# Swap-by-swap design of a minibinder against a Streptomyces HalX domain-containing protein

The target is a HalX domain-containing protein from Streptomyces.

Target sequence: MKPGRTLDTGCAPAPSPTDNDHERTDMSEEFFVRYTEVQYGSGRARAVSPRGDLGHWSAFVDTCEEGYDDALPDYFYELRIRDAIERALTDERLRQTEGYAAFRARVEAVDERFRRVASERLPVADPSGLGWWHLVVPGRGGEEFARSLREEFGVTVDVVP

Starting binder: MKEFDISGMDPFLMQILIHFINKANEEIKEKGLPATVTLDLEKGRVILENIEEAFHAMPAKRLLELLERDKQ

Predicted structure:
């Protein structure tokens, strides 16, 4: 199954009008616009949004909690969403907007979930300048993920049944 | 001969790429393969020659996977 192809229905699970209005109130128009500007300036597509990116990071962490079971290069590429979020979190203008603190808190909640499962170090030659999420990997995963880490990086993780 | 532009590659993925270049070159040297993997950081290029002789090796396969994904 390729869940990324059911794109627009997946990013908008039938929110109630009340929930949707509350979420928009937490995220100012200024926050949304600046967030998009930051991501566009880094070369990302126009369909970028803070809610979409946070949802992507959360869904990736869900799969890590369940046991990541895709190819190791796909795992490495998934981490780019957290890099994109970091660019926004460190943008001075975005930090000045209404909604920044709430967004940051939501990112931190997902980060804590990832830290709880990311119990193994990934050896890299030069860790300086890399976000912490690059330096760790889940301590358990599917058979291919686990085999690839062991054979290609010398990292042993548990195989999920 | 294949040639790839890596001048805009994400820093983390660059670390992963270098890891696989090094492992591929170790195997090429160890087995005396006629393949060549050249990393030119100044020009931001990776040049692969006769890499088909090493495609049965996992490091060369991973190297190509990363390079092909980065083109997008």
């Amino acid at each position: 199954m390729k869940p990324g192809r059911t794109l627009d229905t997946g990013c908008a699970p039938a929110p109630s009008p009340t929930d949707n209005d509350h979420e928009r109130t937490d995220m100012s128009e200024e926050f949304f616009v600046r967030y998009t500007e930051v991501q566009y300036g880094s070369g990302r597509a126009r369909a970028v949004s803070p809610r979409g990116d946070l949802g992507h990071w959360s869904a990736f962490v869900d799969t890590c909690e369940e046991g990541y079971d895709d190819a190791l290069p796909d795992y490495f590429y998934e981490l780019r969403i957290r890099d994109a979020i970091e660019r926004a979190l460190t943008d001075e203008r975005l930090r000045q907007t209404e909604g920044y603190a709430a967004f940051r808190a939501r990112v931190e909640a997902v980060d804590e979930r990832f830290r709880r499962v990311a119990s193994e170090r990934l050896p890299v030659a030069d860790p300086s300048g890399l976000g912490w999420w690059h330096l760790v990997v889940p301590g358990r995963g599917g058979e291919e993920f686990a085999r690839s880490l062991r054979e290609e990086f010398g990292v042993t993780v548990d195989v999920v049944p | 001969m294949k040639e790839f532009d890596i001048s805009g590659m994400d820093p983390f993925l660059m670390q992963i790429l270098i890891h696989f270049i090094n492992k591929a070159n170790e195997e090429i040297k160890e087995k005396g393969l006629p393949a060549t993997v050249t990393l030119d950081l100044e020009k931001g290029r990776v040049i692969l020659e006769n890499i088909e002789e090493a495609f049965h090796a996992m490091p060369a396969k991973r190297l190509l996977e990363l390079l092909e994904r980065d083109k997008q």

All the structures and binding outcomes here are computed predictions, not measurements.

## Trial 1: Phe12→Leu and Gln15→Leu

On binder helix 1, Phe12 nestles among target Phe76, Leu79, Leu122, Leu130 and His134, while Gln15 hydrogen-bonds to the target backbone at Ala125 and Asp126. The double-leucine variant shows essentially unchanged predicted binding, so the parent sequence (the best design so far) stays.

The binder shifts, with Leu12 keeping only target Leu130 and His134, and Leu15 also reaching Leu130. That new nonpolar contact may offset the losses.

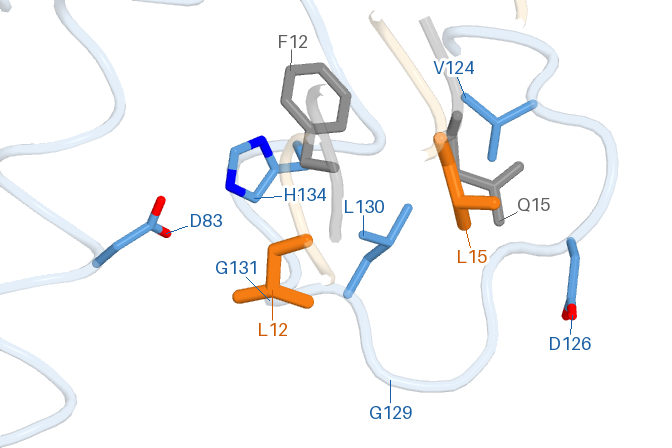
Phe12→Leu and Gln15→Leu, with old side chains gray, new ones orange, and target residues including Asp126, Leu130 and His134 blue. These views use one predicted model apiece and draw its polar contacts as dashes; some don't hold up in repeat predictions, and the text doesn't count them.

## Trial 2: Phe20→Tyr

Phe20, on binder helix 1, rests against target Glu152 and Phe153. Judged against the parent sequence, the variant's modelled hold is firmer, and the swap is kept. Tyr20 retains both contacts and adds a hydrogen bond to Glu152, the likely source of the gain.

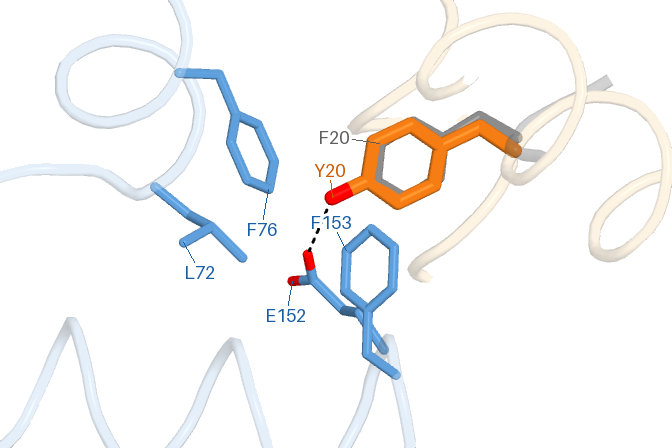
Phe20→Tyr beside target Leu72, Phe76, Glu152 and Phe153.

## Trial 3: Phe12→Val and Leu66→Ile

Binder Phe12 occupies its largely hydrophobic pocket, and Leu66, on helix 2, grazes target Tyr77. When you put both swaps in, predicted affinity falls sharply.

Ile66 gains a backbone hydrogen bond to Tyr77, but Val12 reaches only target Leu130 and His134. Leu12 has those same partners in trial 1, so contacts alone don't explain the drop. Valine's smaller size, or two beta-branched residues in helices, could be responsible.

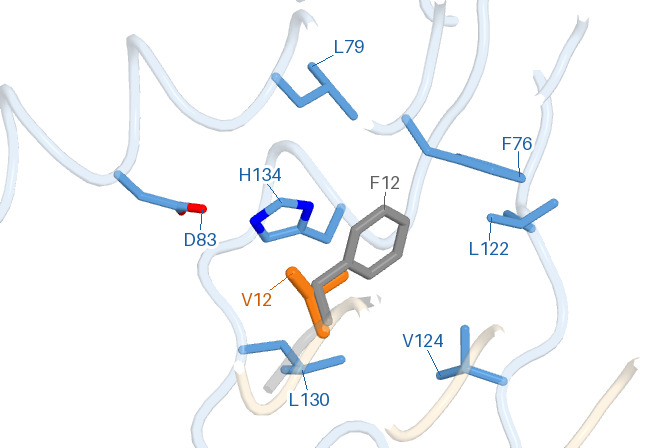
Phe12→Val among target Phe76, Leu79, Leu122, Leu130 and His134.

## Trial 4: Leu13→Phe and Arg62→Met

Binder Leu13 (helix 1) touches target Phe76 and Tyr77. Binder Arg62 (helix 2) contacts target Pro73, hydrogen-bonds to Ser148 and salt-bridges Glu152. Given these swaps, computed binding drops.

Phe13 adds target Arg80, while Met62 loses both polar bonds. Either the bulkier ring or the missing bonds could be the cost.

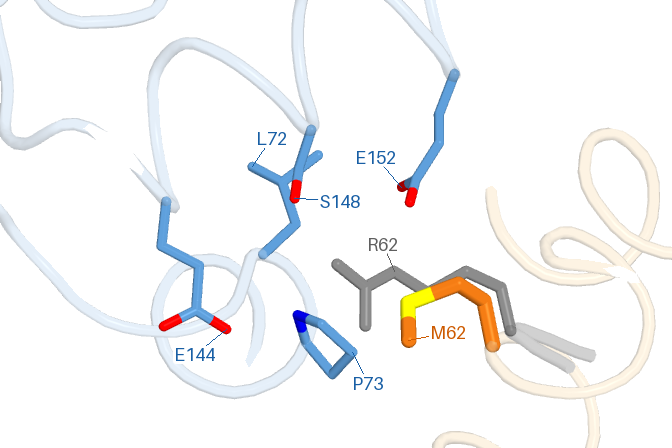
Arg62→Met near target Pro73, Ser148 and Glu152.

## Trial 5: Met9→Leu

Met9 lies in a binder loop, without a consistent target partner. The variant shows about the same predicted binding and is set aside. Leu9 only brushes target Tyr77, probably too lightly to matter.

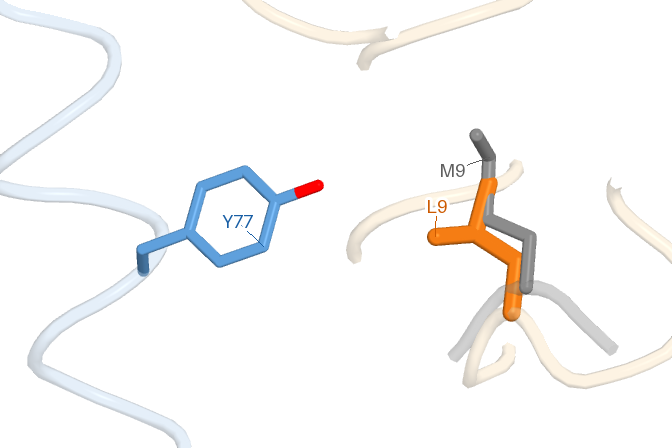
Met9→Leu near target Tyr77.

## Trial 6: Phe12→His and Arg69→Ser

Binder Phe12 sits in its pocket, while Arg69 (helix 2) salt-bridges target Asp74 and leans on Tyr77. Compared with the parent sequence, this variant's predicted hold is looser.

His12 hydrogen-bonds to target Asp83 and the Phe76 backbone but leaves the pocket's leucines, and Ser69 loses the salt bridge. Polar bonds may be a poor trade for hydrophobic burial, though either swap could be responsible.

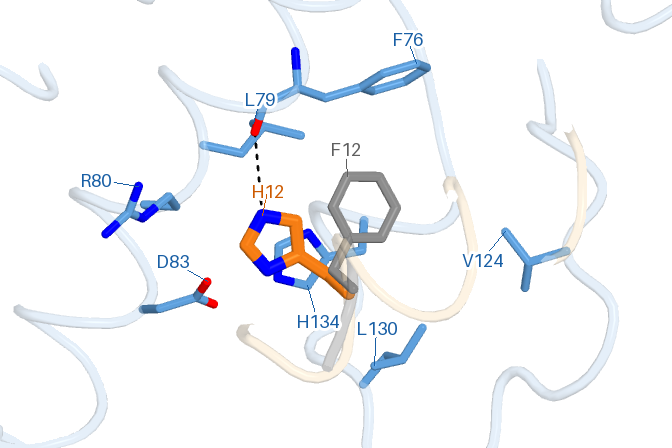
Phe12→His with target Phe76, Arg80, Asp83 and His134.

## Trial 7: Tyr20→Phe and Asp70→Asn

Binder Tyr20 hydrogen-bonds to target Glu152, and binder Asp70 (helix 2) just skims target Tyr77. When you make both swaps, predicted affinity rises, and both carry forward.

Phe20 gives up its hydrogen bond, while Asn70 forms both backbone and side-chain hydrogen bonds with Tyr77. Binder Arg62 also gains a salt bridge to target Glu151. Since trial 2 favors tyrosine at position 20, Asn70 is the likelier contributor, perhaps because its amide can donate as well as accept hydrogen bonds.

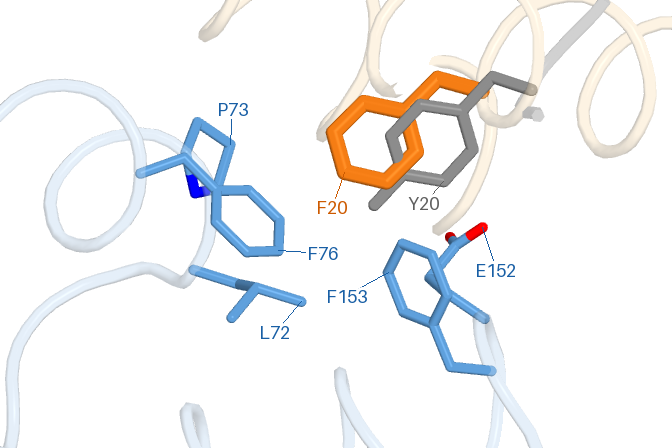
Tyr20→Phe beside target Pro73, Phe76, Glu152 and Phe153.

## Trial 8: Leu13→Ala and Ile16→Met

On binder helix 1, Leu13 now contacts target Phe76, Tyr77 and Arg80, and Ile16 bridges target Phe76 and Phe153. With these swaps, modelled binding drops steeply.

Met16 keeps both partners, but Ala13 has no lasting contact, and binder Leu66 and Asn70 lose backbone hydrogen bonds to Tyr77. Alanine plausibly leaves a gap that loosens this patch, although methionine may contribute.

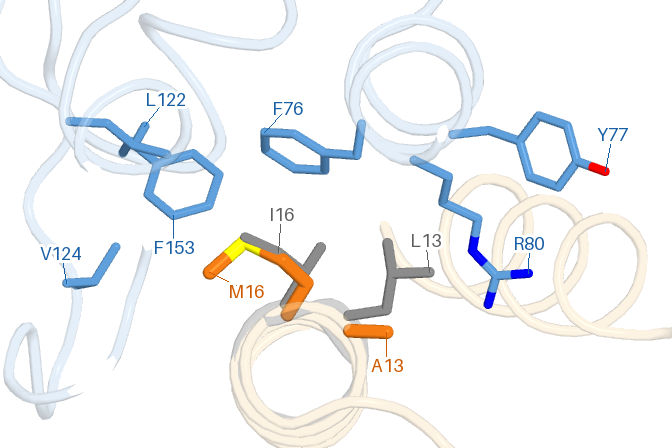
Leu13→Ala and Ile16→Met facing target Phe76, Tyr77, Arg80 and Phe153.

## Trial 9: Leu13→Tyr

Here binder Leu13, lying against target Phe76, Tyr77 and Arg80, changes alone. The variant shows greatly reduced predicted binding. Tyr13 retains only Phe76, suggesting that its long, rigid, polar-tipped side chain fits leucine's space poorly.

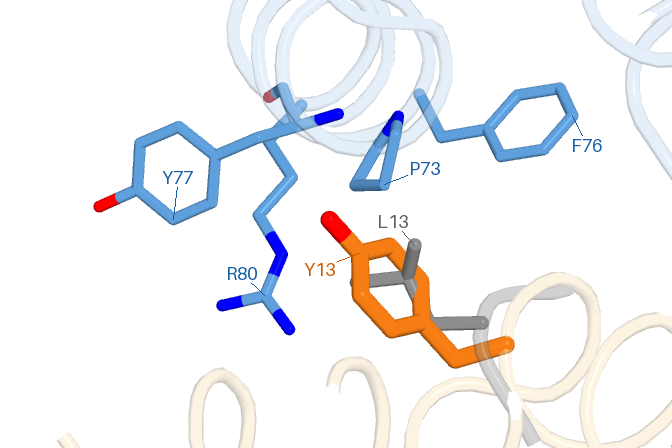
Leu13→Tyr with target Pro73, Phe76, Tyr77 and Arg80.

## Trial 10: His19→Phe, Lys23→Arg and Asn70→Ala

On binder helix 1, His19 touches target Glu152 and Phe153 and hydrogen-bonds to the Glu152 backbone, while Lys23 lies along Glu152. Binder Asn70 bonds to target Tyr77. Against the parent sequence, the variant's computed hold is looser.

Arg23 gains a salt bridge to Glu152 and a bond to the target's Glu151 backbone. However, Phe19 keeps only Phe153, and Ala70 only its backbone bond. The lost hydrogen bonds may outweigh the gains.

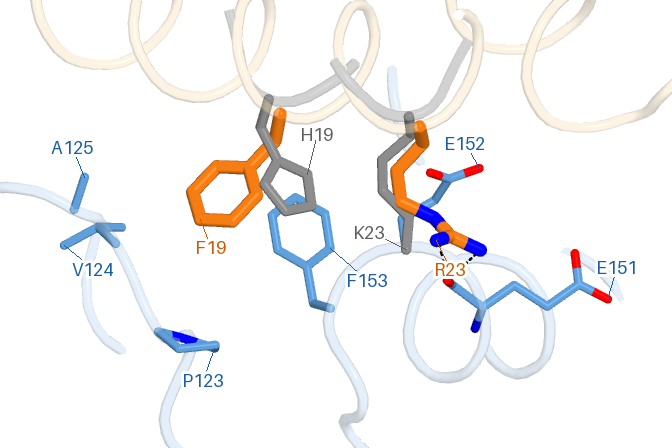
His19→Phe and Lys23→Arg near target Glu151, Glu152 and Phe153.

## Trial 11: Leu13→Ile

Binder Leu13, on target Phe76, Tyr77 and Arg80, becomes its isomer. When you put isoleucine here, expected affinity falls. Ile13 keeps the aromatic partners but misses Arg80. With size unchanged, side-chain shape seems to be what matters.

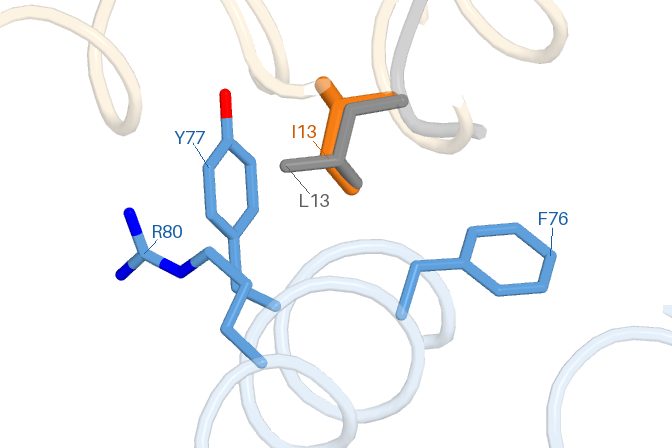
Leu13→Ile against target Phe76, Tyr77 and Arg80.

## Trial 12: Leu13→Gln, Ile16→Gln and Pro59→Ser

Binder Leu13 and Ile16 share target Phe76, while binder Pro59 (helix 2) grazes target Glu152. Given all three swaps, predicted binding drops heavily.

Gln16 keeps its partners and Ser59 hydrogen-bonds to Glu152, but Gln13 retains only target Arg80. Polar amides probably suit this aromatic surface poorly.

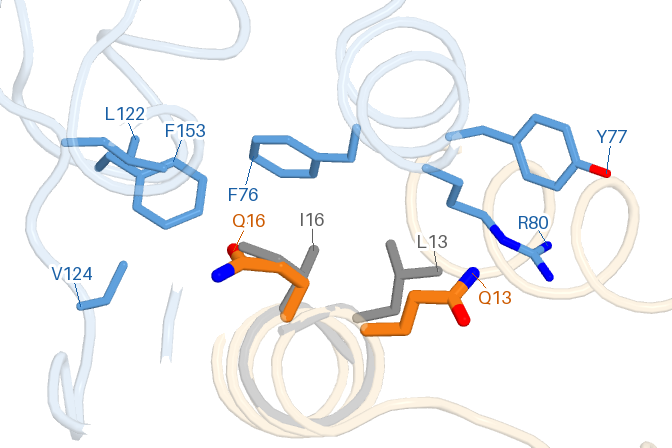
Leu13→Gln and Ile16→Gln facing target Phe76, Tyr77, Arg80 and Phe153.

## Trial 13: Pro59→Asn, Lys61→Glu and Leu67→Phe

On binder helix 2, Pro59 skims target Glu152, while Lys61 and Leu67 make no regular target contact. The variant shows greatly improved predicted binding and becomes the parent sequence.

The binder settles into a shifted pose. Asn59 meets target Pro73 and hydrogen-bonds to Glu152, Phe67 brushes target Tyr77 and Arg80, and Glu61 stays uninvolved. Binder Asp10 also gains a salt bridge to Arg80. Removing proline may let the helix seat better, but no swap is tested alone.

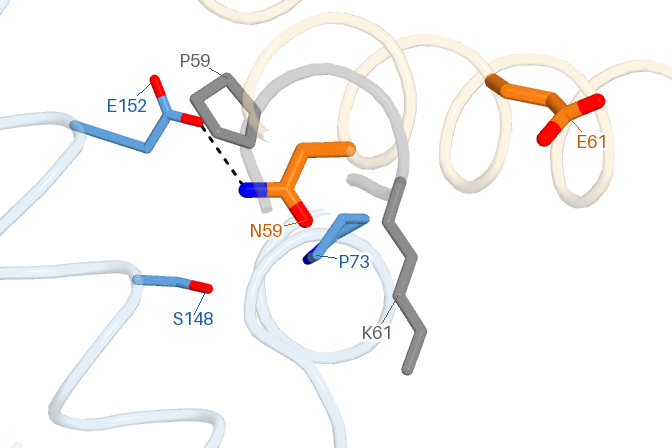
Pro59→Asn and Lys61→Glu with target Pro73, Ser148 and Glu152, the old binder overlaid on the new pose.

## Trial 14: Arg62→Gln, Leu63→Arg and Leu66→Tyr

All three binder residues contact target Pro73 from helix 2. Arg62 now salt-bridges target Asp74, and Leu66 covers target Asp74 and Tyr77. Judged against the parent sequence, the predicted hold is far looser.

The variant cannot be placed reliably, so its contacts are unknown. Added charge and bulk at two packed leucine positions is one possible cause.

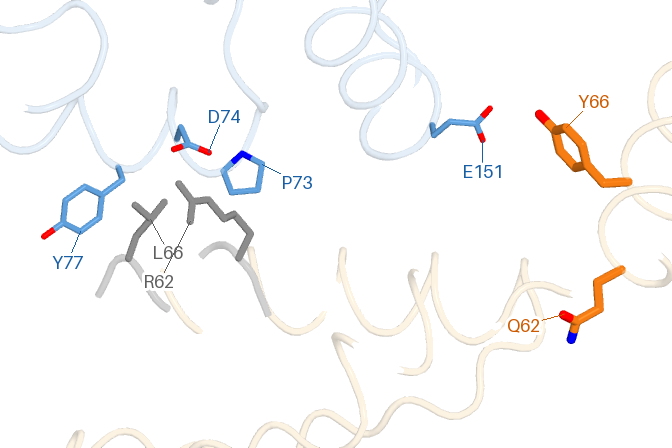
Arg62→Gln and Leu66→Tyr overlaid on the earlier pose, near target Pro73, Asp74 and Tyr77.

## Trial 15: Arg62→Leu

Binder Arg62 touches target Pro73 and pairs with Asp74. When you put leucine in, predicted affinity holds, and the parent sequence stays. Leu62 keeps only Pro73, so the salt bridge appears dispensable in this pose.

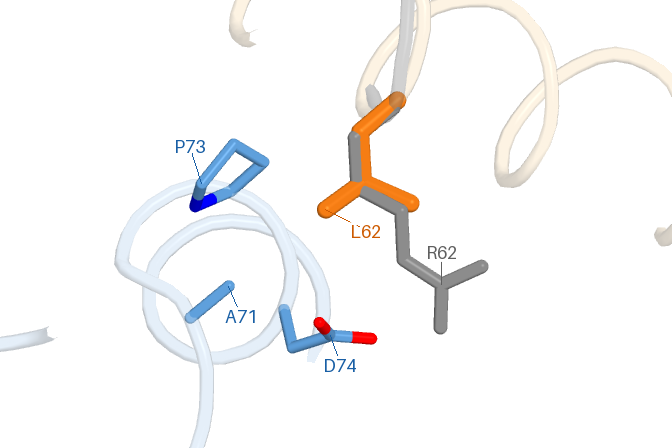
Arg62→Leu beside target Ala71, Pro73 and Asp74.

## Trial 16: Asp10→Ser

Binder loop residue Asp10 salt-bridges target Arg80 but sits near the target's like-charged Asp83. Given serine, modelled binding stays about level, and the swap is not kept. Ser10 has no stable contact, so losing attraction and repulsion together may cancel out.

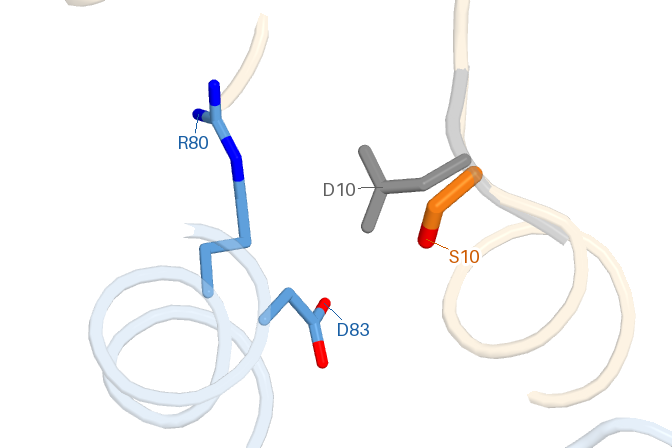
Asp10→Ser near target Arg80 and Asp83.

## Trial 17: Phe67→Tyr

Binder Phe67 lightly touches target Tyr77 and Arg80. The variant shows roughly unchanged predicted binding, leaving the parent sequence in place. Tyr67 makes the same glancing contacts, its hydroxyl apparently finding no partner.

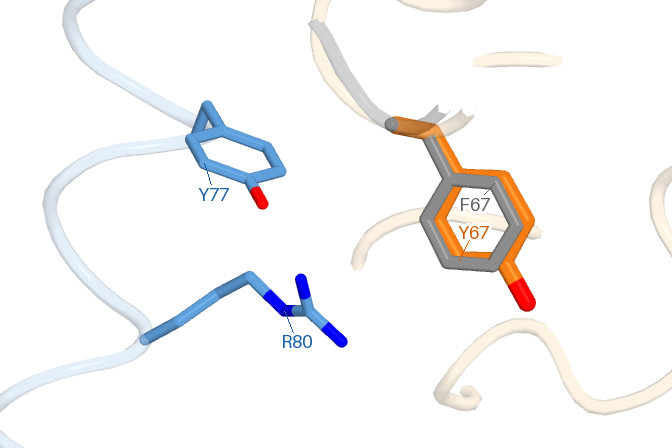
Phe67→Tyr near target Tyr77 and Arg80.

## What the predictions favor

The best design comes from trial 13. It carries Pro59→Asn, Lys61→Glu, Leu67→Phe and Asp70→Asn, and is predicted to bind far better than the start.

Final binder: MKEFDISGMDPFLMQILIHFINKANEEIKEKGLPATVTLDLEKGRVILENIEEAFHAMNAERLLELFERNKQ

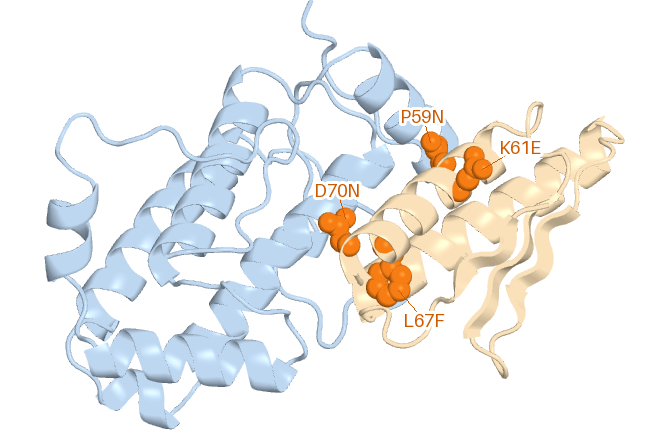
The final complex, with the target pale blue, the binder pale orange and side chains changed from the start as orange spheres.

On binder helix 1, the predictions favor hydrophobic side chains around target Phe76: Phe12, Leu13, Ile16 and an aromatic residue at 20. Leucine at 13 is the clearest preference, while leucine at 12 is tolerated alongside Leu15. On helix 2, Leu63 and Leu66 cover target Pro73.

Around this core, the favored design places hydrogen-bonding side chains, with binder His19 and Asn59 facing target Glu152, and binder Asn70 facing target Tyr77. In the final pose, the charge at either binder position 10 or 62 looks optional.

The predictions argue against tyrosine or isoleucine at binder position 13. From combined swaps, and so less certainly, they also disfavor small or polar residues at 12 and 13, and added charge at 63 with bulk at 66.